Mutating a nanobody against a YCII-related domain

The target was a YCII-related domain-containing protein from Mycoplasmatota: MKTFIYQLKLDPRLYDNHAWTDEGKKAVECHYIRLKEDFEKGIIIHVGRTEDPTYDGFGIVVFNALSIEEAKAYMLDDPAVKGGQMTAKVFPYKQAFHQ

The starting binder was a nanobody (VHH) of 126 residues: QVQLQESGGGLVQAGGSLRLSCAASGNTISTYTMGWYRQAPGKERELVASITTSGRTKYADSVKGRFTISRDNAKNTVYLQMNSLKPEDTAVYYCAAHQPFYVGGEPSIGAYYTYWGQGTQVTVSS

Predicted starting complex, target first:
Amino acid sequence: MKTFIYQLKLDPRLYDNHAWTDEGKKAVECHYIRLKEDFEKGIIIHVGRTEDPTYDGFGIVVFNALSIEEAKAYMLDDPAVKGGQMTAKVFPYKQAFHQ
Amino acid sequence: QVQLQESGGGLVQAGGSLRLSCAASGNTISTYTMGWYRQAPGKERELVASITTSGRTKYADSVKGRFTISRDNAKNTVYLQMNSLKPEDTAVYYCAAHQPFYVGGEPSIGAYYTYWGQGTQVTVSS
Repeated sequence: MKTFIYQLKLDPRLYDNHAWTDEGKKAVECHYIRLKEDFEKGIIIHVGRTEDPTYDGFGIVVFNALSIEEAKAYMLDDPAVKGGQMTAKVFPYKQAFHQ
Repeated sequence: QVQLQESGGGLVQAGGSLRLSCAASGNTISTYTMGWYRQAPGKERELVASITTSGRTKYADSVKGRFTISRDNAKNTVYLQMNSLKPEDTAVYYCAAHQPFYVGGEPSIGAYYTYWGQGTQVTVSS
């Protein structure tokens, strides 16, 4: 198992409330549930977000996978990424200090 | 749902000052991060300043040291004090309220619902 991080950003279109759809809201709900469940299973090490709702803000998911290819597939299967509500990038990741 | 109404815009000479106000109704702003954005003709809307629920502020580099955002939760109002105005500050200024997207009572990971005011024009003449 290797550690990876993916960074999430809200699609700029969704800063217009009229662009939200019921399907998009459901995708964000499913995204949250999946992250919470995978954290409880031990797949995910940490999930968090900056407290910045502007374009500078982002979320992170730190998790374990067997390879970068599997890590990318995991990121792309995120319901909010798949549905287009969020964009994401995945990177190999090193935890330097953690509690 | 929060409704936002900006005021205080107008025409001012370079070097002058203006104070923008954003009055909120329909809900309290005490739980929202508030922001001022601006849009000049032919440009994308850009962040000017933001203020969190705890009062932590952030400014665009182009306005830092000249503009001050503040909030008065008791009056349900946010302000933008604009000093040392330049012609490049000419834009429509918008107030925004950012609400976290909640799932089962918990804030989501990076999704926000944003409420916008109608905008107020600021024109800085040379």

The nanobody met the target mainly through its CDR3 loop, which covered a helical surface (target Tyr15, Asn17, Lys25, Val28, Glu29 and Tyr32), strand residues Val47 and Arg49, and loop residues Trp20 and Pro53. From CDR2, binder Lys58 paired with target Asp52 and Asp56. Numbering runs sequentially along each chain and follows no antibody scheme. Every structure and binding effect described here was predicted by computer, not measured.

Mutant 1. Changing binder Tyr113 to Leu, in CDR3, improved the modelled interface over the starting design. The tyrosine had lain against target Asn17 and Trp20, and the leucine kept only Trp20. Binder Thr114 now hydrogen-bonded to Asn17 backbone to backbone, binder Tyr115 settled against Asn17, and binder Ile109 reached target Gly48. The smaller side chain may have let the loop sit more comfortably. This mutant became the running best.

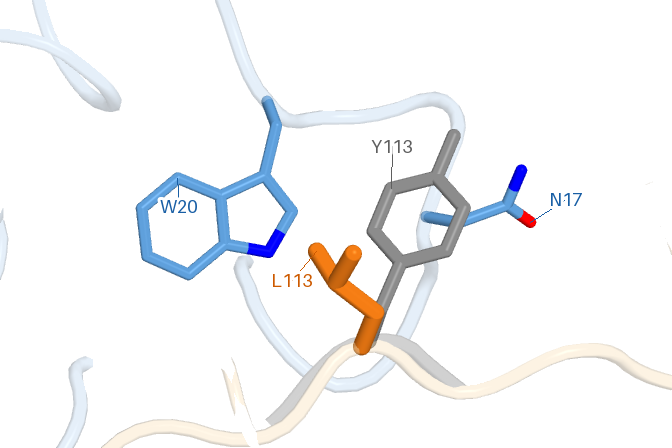
Binder Tyr113 (gray) to Leu (orange), with target Asn17 and Trp20 in blue. Each close-up shows one of several predicted models, with close polar atoms joined by dashes; some don't hold up in repeat predictions, and the text doesn't count them.

Mutant 2. With Ile109 to Thr in CDR3, computed binding went down. The isoleucine had rested along target strand residues Val47, Gly48 and Arg49. Threonine retained only Val47 and added a hydrogen bond to target His31, which apparently did not repay the lost nonpolar packing. Ile109 stayed.

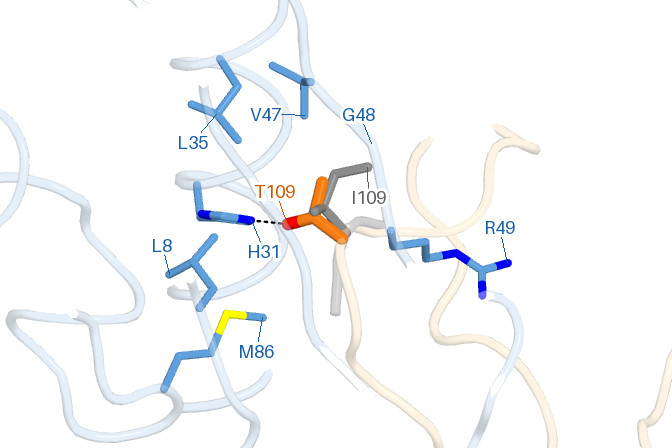
Ile109 to Thr, with target residues including His31, Val47, Gly48 and Arg49.

Mutant 3. The CDR3 mutation Tyr112 to Leu was expected to hurt and was not kept. The ring had spanned target Arg49 and Pro53, whereas leucine reached Pro53 alone. Binder Ala111 gained contact with target Val28, but binder Trp116 lost contact with target Asp16. Aromatic rings lie well against both arginine and proline, which may be why a branched side chain was a poor substitute.

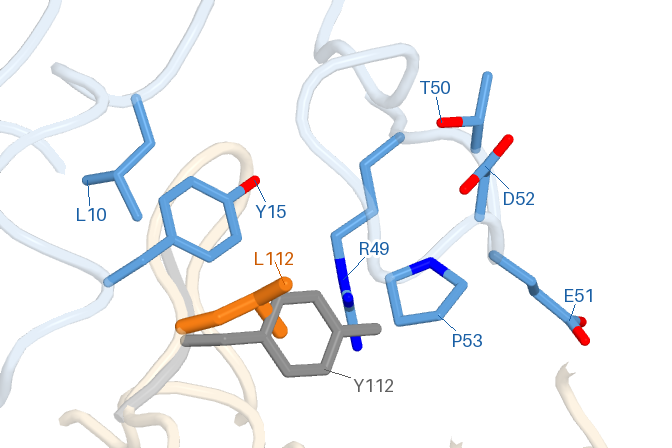
Tyr112 to Leu, with target residues including Tyr15, Arg49 and Pro53.

Mutant 4. After Tyr115 to Leu, at the end of CDR3, the modelled interface deteriorated. Tyrosine had leaned on target Asn17, which leucine only grazed, although binder Thr114 gained a backbone hydrogen bond to that residue. The flat ring probably covered the asparagine better, and it was retained.

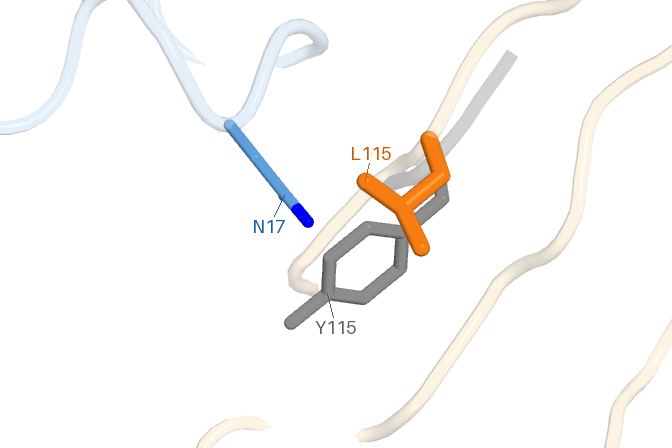
Tyr115 to Leu, beside target Asn17.

Mutant 5. Mutating Phe101 to Leu in CDR3 left computed binding about the same. Both side chains sat against target Trp20, Lys25 and Val28, suggesting that this patch did not require an aromatic partner. Binder Tyr112 gained a backbone hydrogen bond to Trp20, while binder Ile109 lost target Gly48. The running best was unchanged.

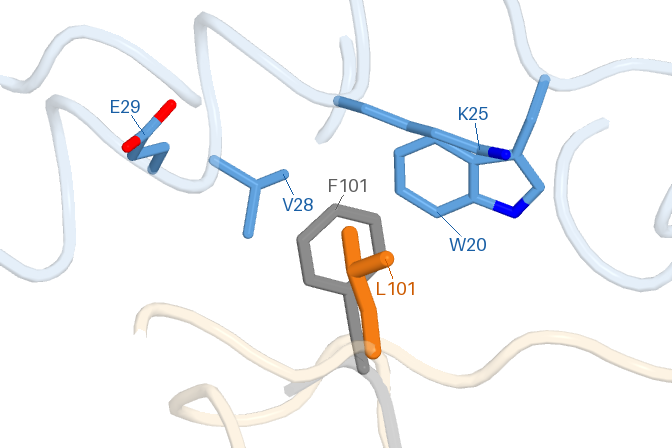
Phe101 to Leu, with target Trp20, Lys25, Val28 and Glu29.

Mutant 6. Val103 to Ile, also in CDR3, sent computed binding down. Valine had touched target Glu29 and Tyr32, and the larger isoleucine added Val28, as did binder Ala111. However, binder Ile109 lost target Gly48, binder Tyr115 lost target Asn17, and the bond from binder Thr114 to Asn17 was no longer purely between backbones. The extra bulk may have nudged the rest of the loop, and the mutation was dropped.

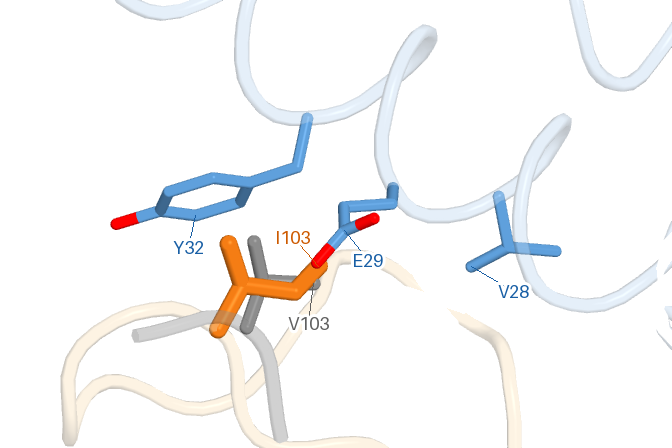
Val103 to Ile, with target Val28, Glu29 and Tyr32.

Mutant 7. With Ile109 to Met in CDR3, the modelled interface deteriorated sharply. Methionine met target Val47, Gly48 and Arg49 just as isoleucine had, so the contacts did not explain the loss. Taken with the threonine result, it suggested a site that preferred a side chain both nonpolar and compactly branched. Isoleucine was kept.

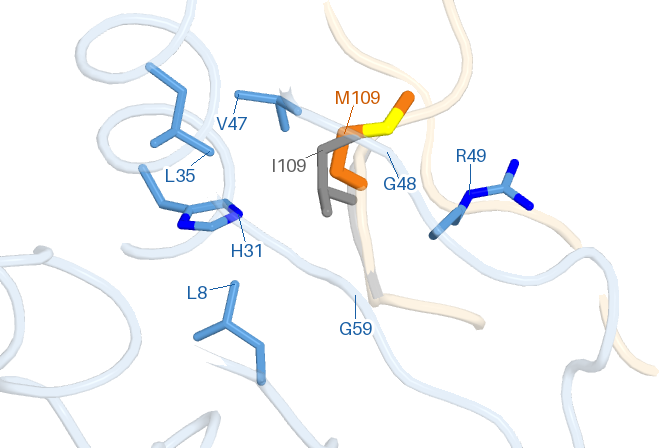
Ile109 to Met, with target residues including Leu35, Val47, Gly48 and Arg49.

Mutant 8. Enlarging binder Phe101 to Trp was expected to hurt badly. The new ring kept target Lys25 and Val28 but lost Trp20. Binder Leu113 also lost Trp20, Ile109 lost target Gly48, and Thr114 lost its backbone pairing with target Asn17. New contacts with target Tyr15, Asn17 and Tyr55 did not compensate. The indole was probably too large for this position, and it was not carried forward.

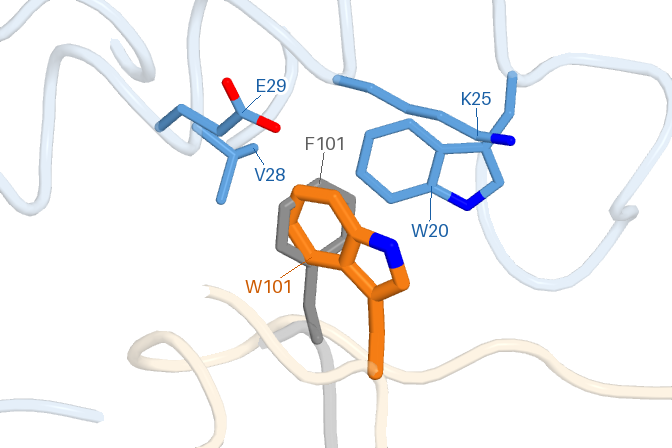
Phe101 to Trp, with target Trp20, Lys25, Val28 and Glu29.

Mutant 9. His98 to Phe, near the start of CDR3, made computed binding go up. Histidine had touched only target Pro53, while phenylalanine also reached Tyr15 and Thr54, plausibly because a larger, nonpolar ring filled that space better. Binder Lys58 gained a hydrogen bond to Thr54, contacts around target Asn17 rearranged, and binder Ile109 lost target Gly48. The running best now carried Phe98 and Leu113.

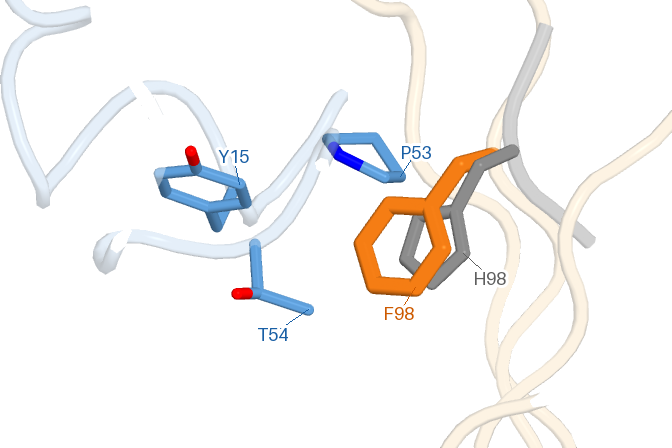
His98 to Phe, with target Tyr15, Pro53 and Thr54.

Mutant 10. On changing Lys58 to His in CDR2, computed binding went down steeply. Lysine had formed salt bridges with target Asp52 and Asp56 and a hydrogen bond with Thr54. Histidine, shorter and mostly uncharged, held no lasting contact. A salt bridge appeared between binder Arg56 and target Glu51, but this acidic loop still seemed to need the reach and charge of Lys58, which stayed.

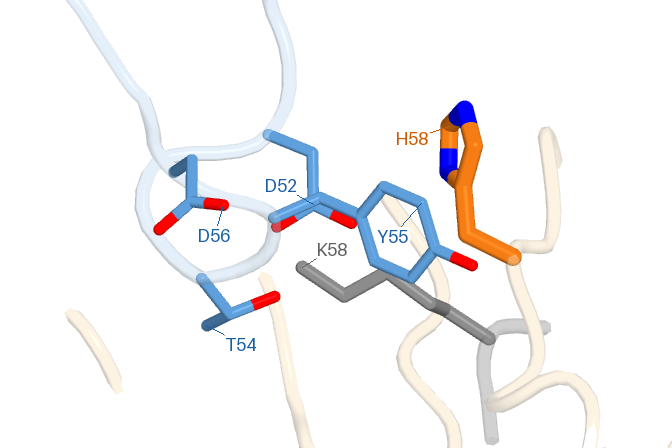
Lys58 to His, with target Asp52, Thr54, Tyr55 and Asp56.

Mutant 11. Binder Phe101 to Leu was tried again, now alongside Phe98, and the modelled interface improved. Leucine preserved the contacts with target Trp20, Lys25 and Val28, and binder Tyr112 again gained a backbone hydrogen bond to Trp20. This time binder Ile109 also picked up target Tyr32, which may have contributed. A mutation that was neutral in one background was thus favored in another, and Leu101 joined the running best.

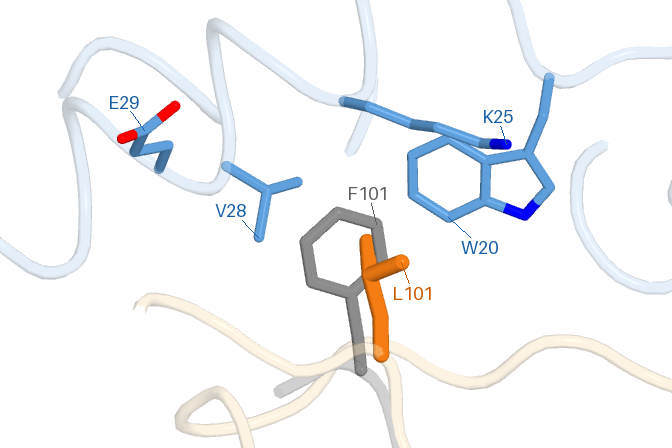
Phe101 to Leu, shown among target Trp20, Lys25, Val28 and Glu29.

Mutant 12. Ser108 to Ala in CDR3 was expected to hurt. Serine had only brushed target Val28 and Tyr32, and alanine made similarly faint contact with these and Arg49. The losses lay nearby, where binder Ile109 left Tyr32 and binder Ala111 left target Trp20. The serine hydroxyl may have supported the shape of the loop, and Ser108 was retained.

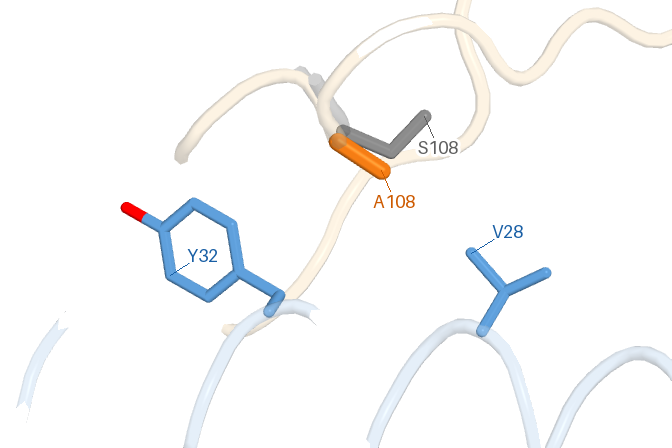
Ser108 to Ala, with target Val28 and Tyr32.

Mutant 13. Shortening binder Leu113 to Val made the modelled interface deteriorate severely. Leucine had been lodged against target Asn17 and Trp20, but the valine could not be placed reliably, so there were no new contacts to interpret. It may have been too short to span the pair. The running best kept Leu113.

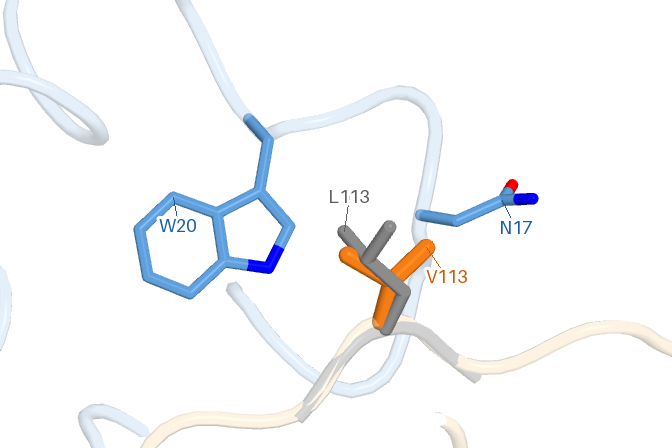
Leu113 to Val, with target Asn17 and Trp20.

Mutant 14. Reverting binder Leu113 to Tyr drove computed binding far down. Tyrosine kept target Asn17 and Trp20 and even added Lys25, so lost partners could not account for the result. With valine and tyrosine both disfavored, the position appeared to suit a nonpolar side chain of intermediate size. Leucine again stayed.

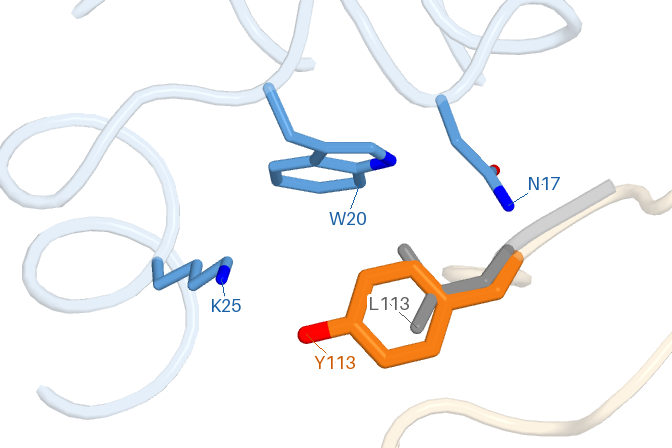
Leu113 to Tyr, with target Asn17, Trp20 and Lys25.

Mutant 15. Gly110 to Ala in CDR3 was expected neither to help nor to hurt. Glycine had scarcely reached target Leu10, Arg49 and Met86, and the added methyl group made firmer contact with Met86. Binder Pro107 gained Arg49, but binder Tyr112 lost its backbone hydrogen bond to target Trp20. These changes may have cancelled out, and the mutation was not adopted.

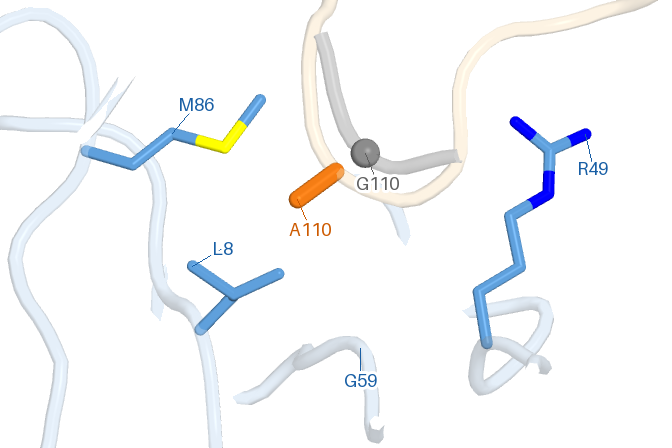
Gly110 to Ala, with target Leu8, Arg49, Gly59 and Met86.

Mutant 16. With binder Phe98 to Ile, the modelled interface deteriorated greatly. The ring had bridged target Tyr15, Pro53 and Thr54, while isoleucine, like the original histidine, touched only Pro53. Nonpolar character alone was apparently not enough without the breadth of the phenyl ring, and Phe98 remained.

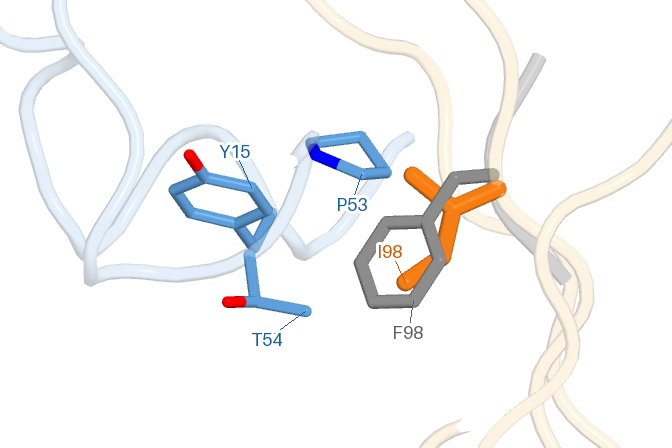
Phe98 to Ile, with target Tyr15, Pro53 and Thr54.

The best design overall was mutant 11, which combined Tyr113 to Leu, His98 to Phe and Phe101 to Leu. Its computed binding was far above that of the starting nanobody, although its interface was predicted with only moderate confidence.

Its sequence was: QVQLQESGGGLVQAGGSLRLSCAASGNTISTYTMGWYRQAPGKERELVASITTSGRTKYADSVKGRFTISRDNAKNTVYLQMNSLKPEDTAVYYCAAFQPLYVGGEPSIGAYLTYWGQGTQVTVSS

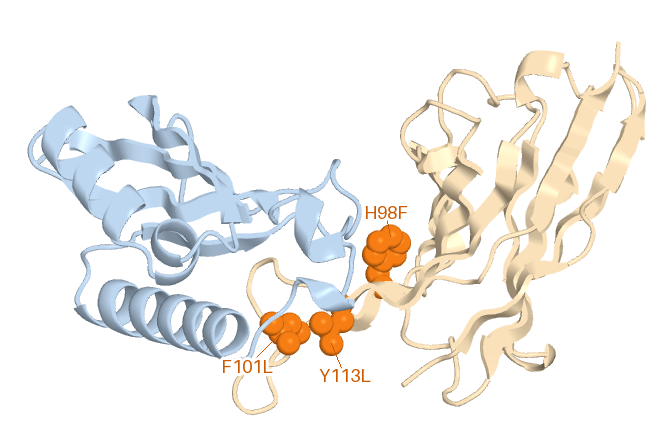
The whole final complex, with the target in pale blue, the binder in pale orange and the side chains that differ from the start as orange spheres.

Against this target, the predictions favored a closely fitted, largely nonpolar CDR3 supported by positive charge in CDR2. Binder position 98 did best with a phenyl ring across target Tyr15, Pro53 and Thr54. Around target Trp20, leucine was preferred at binder positions 101 and 113, and the target strand at Val47 favored isoleucine at 109. The acidic loop bearing target Asp52 and Asp56 called for the long, charged lysine at binder position 58. The predictions also favored keeping binder Val103, Ser108, Tyr112 and Tyr115, while position 110 accepted either glycine or alanine.

The changes to avoid, judged by the largest predicted losses, were removing the charge at 58, giving up the ring at 98, placing tryptophan at 101 or methionine at 109, and moving to either valine or tyrosine at 113. Side-chain size and shape appeared to matter more than simply touching additional target residues.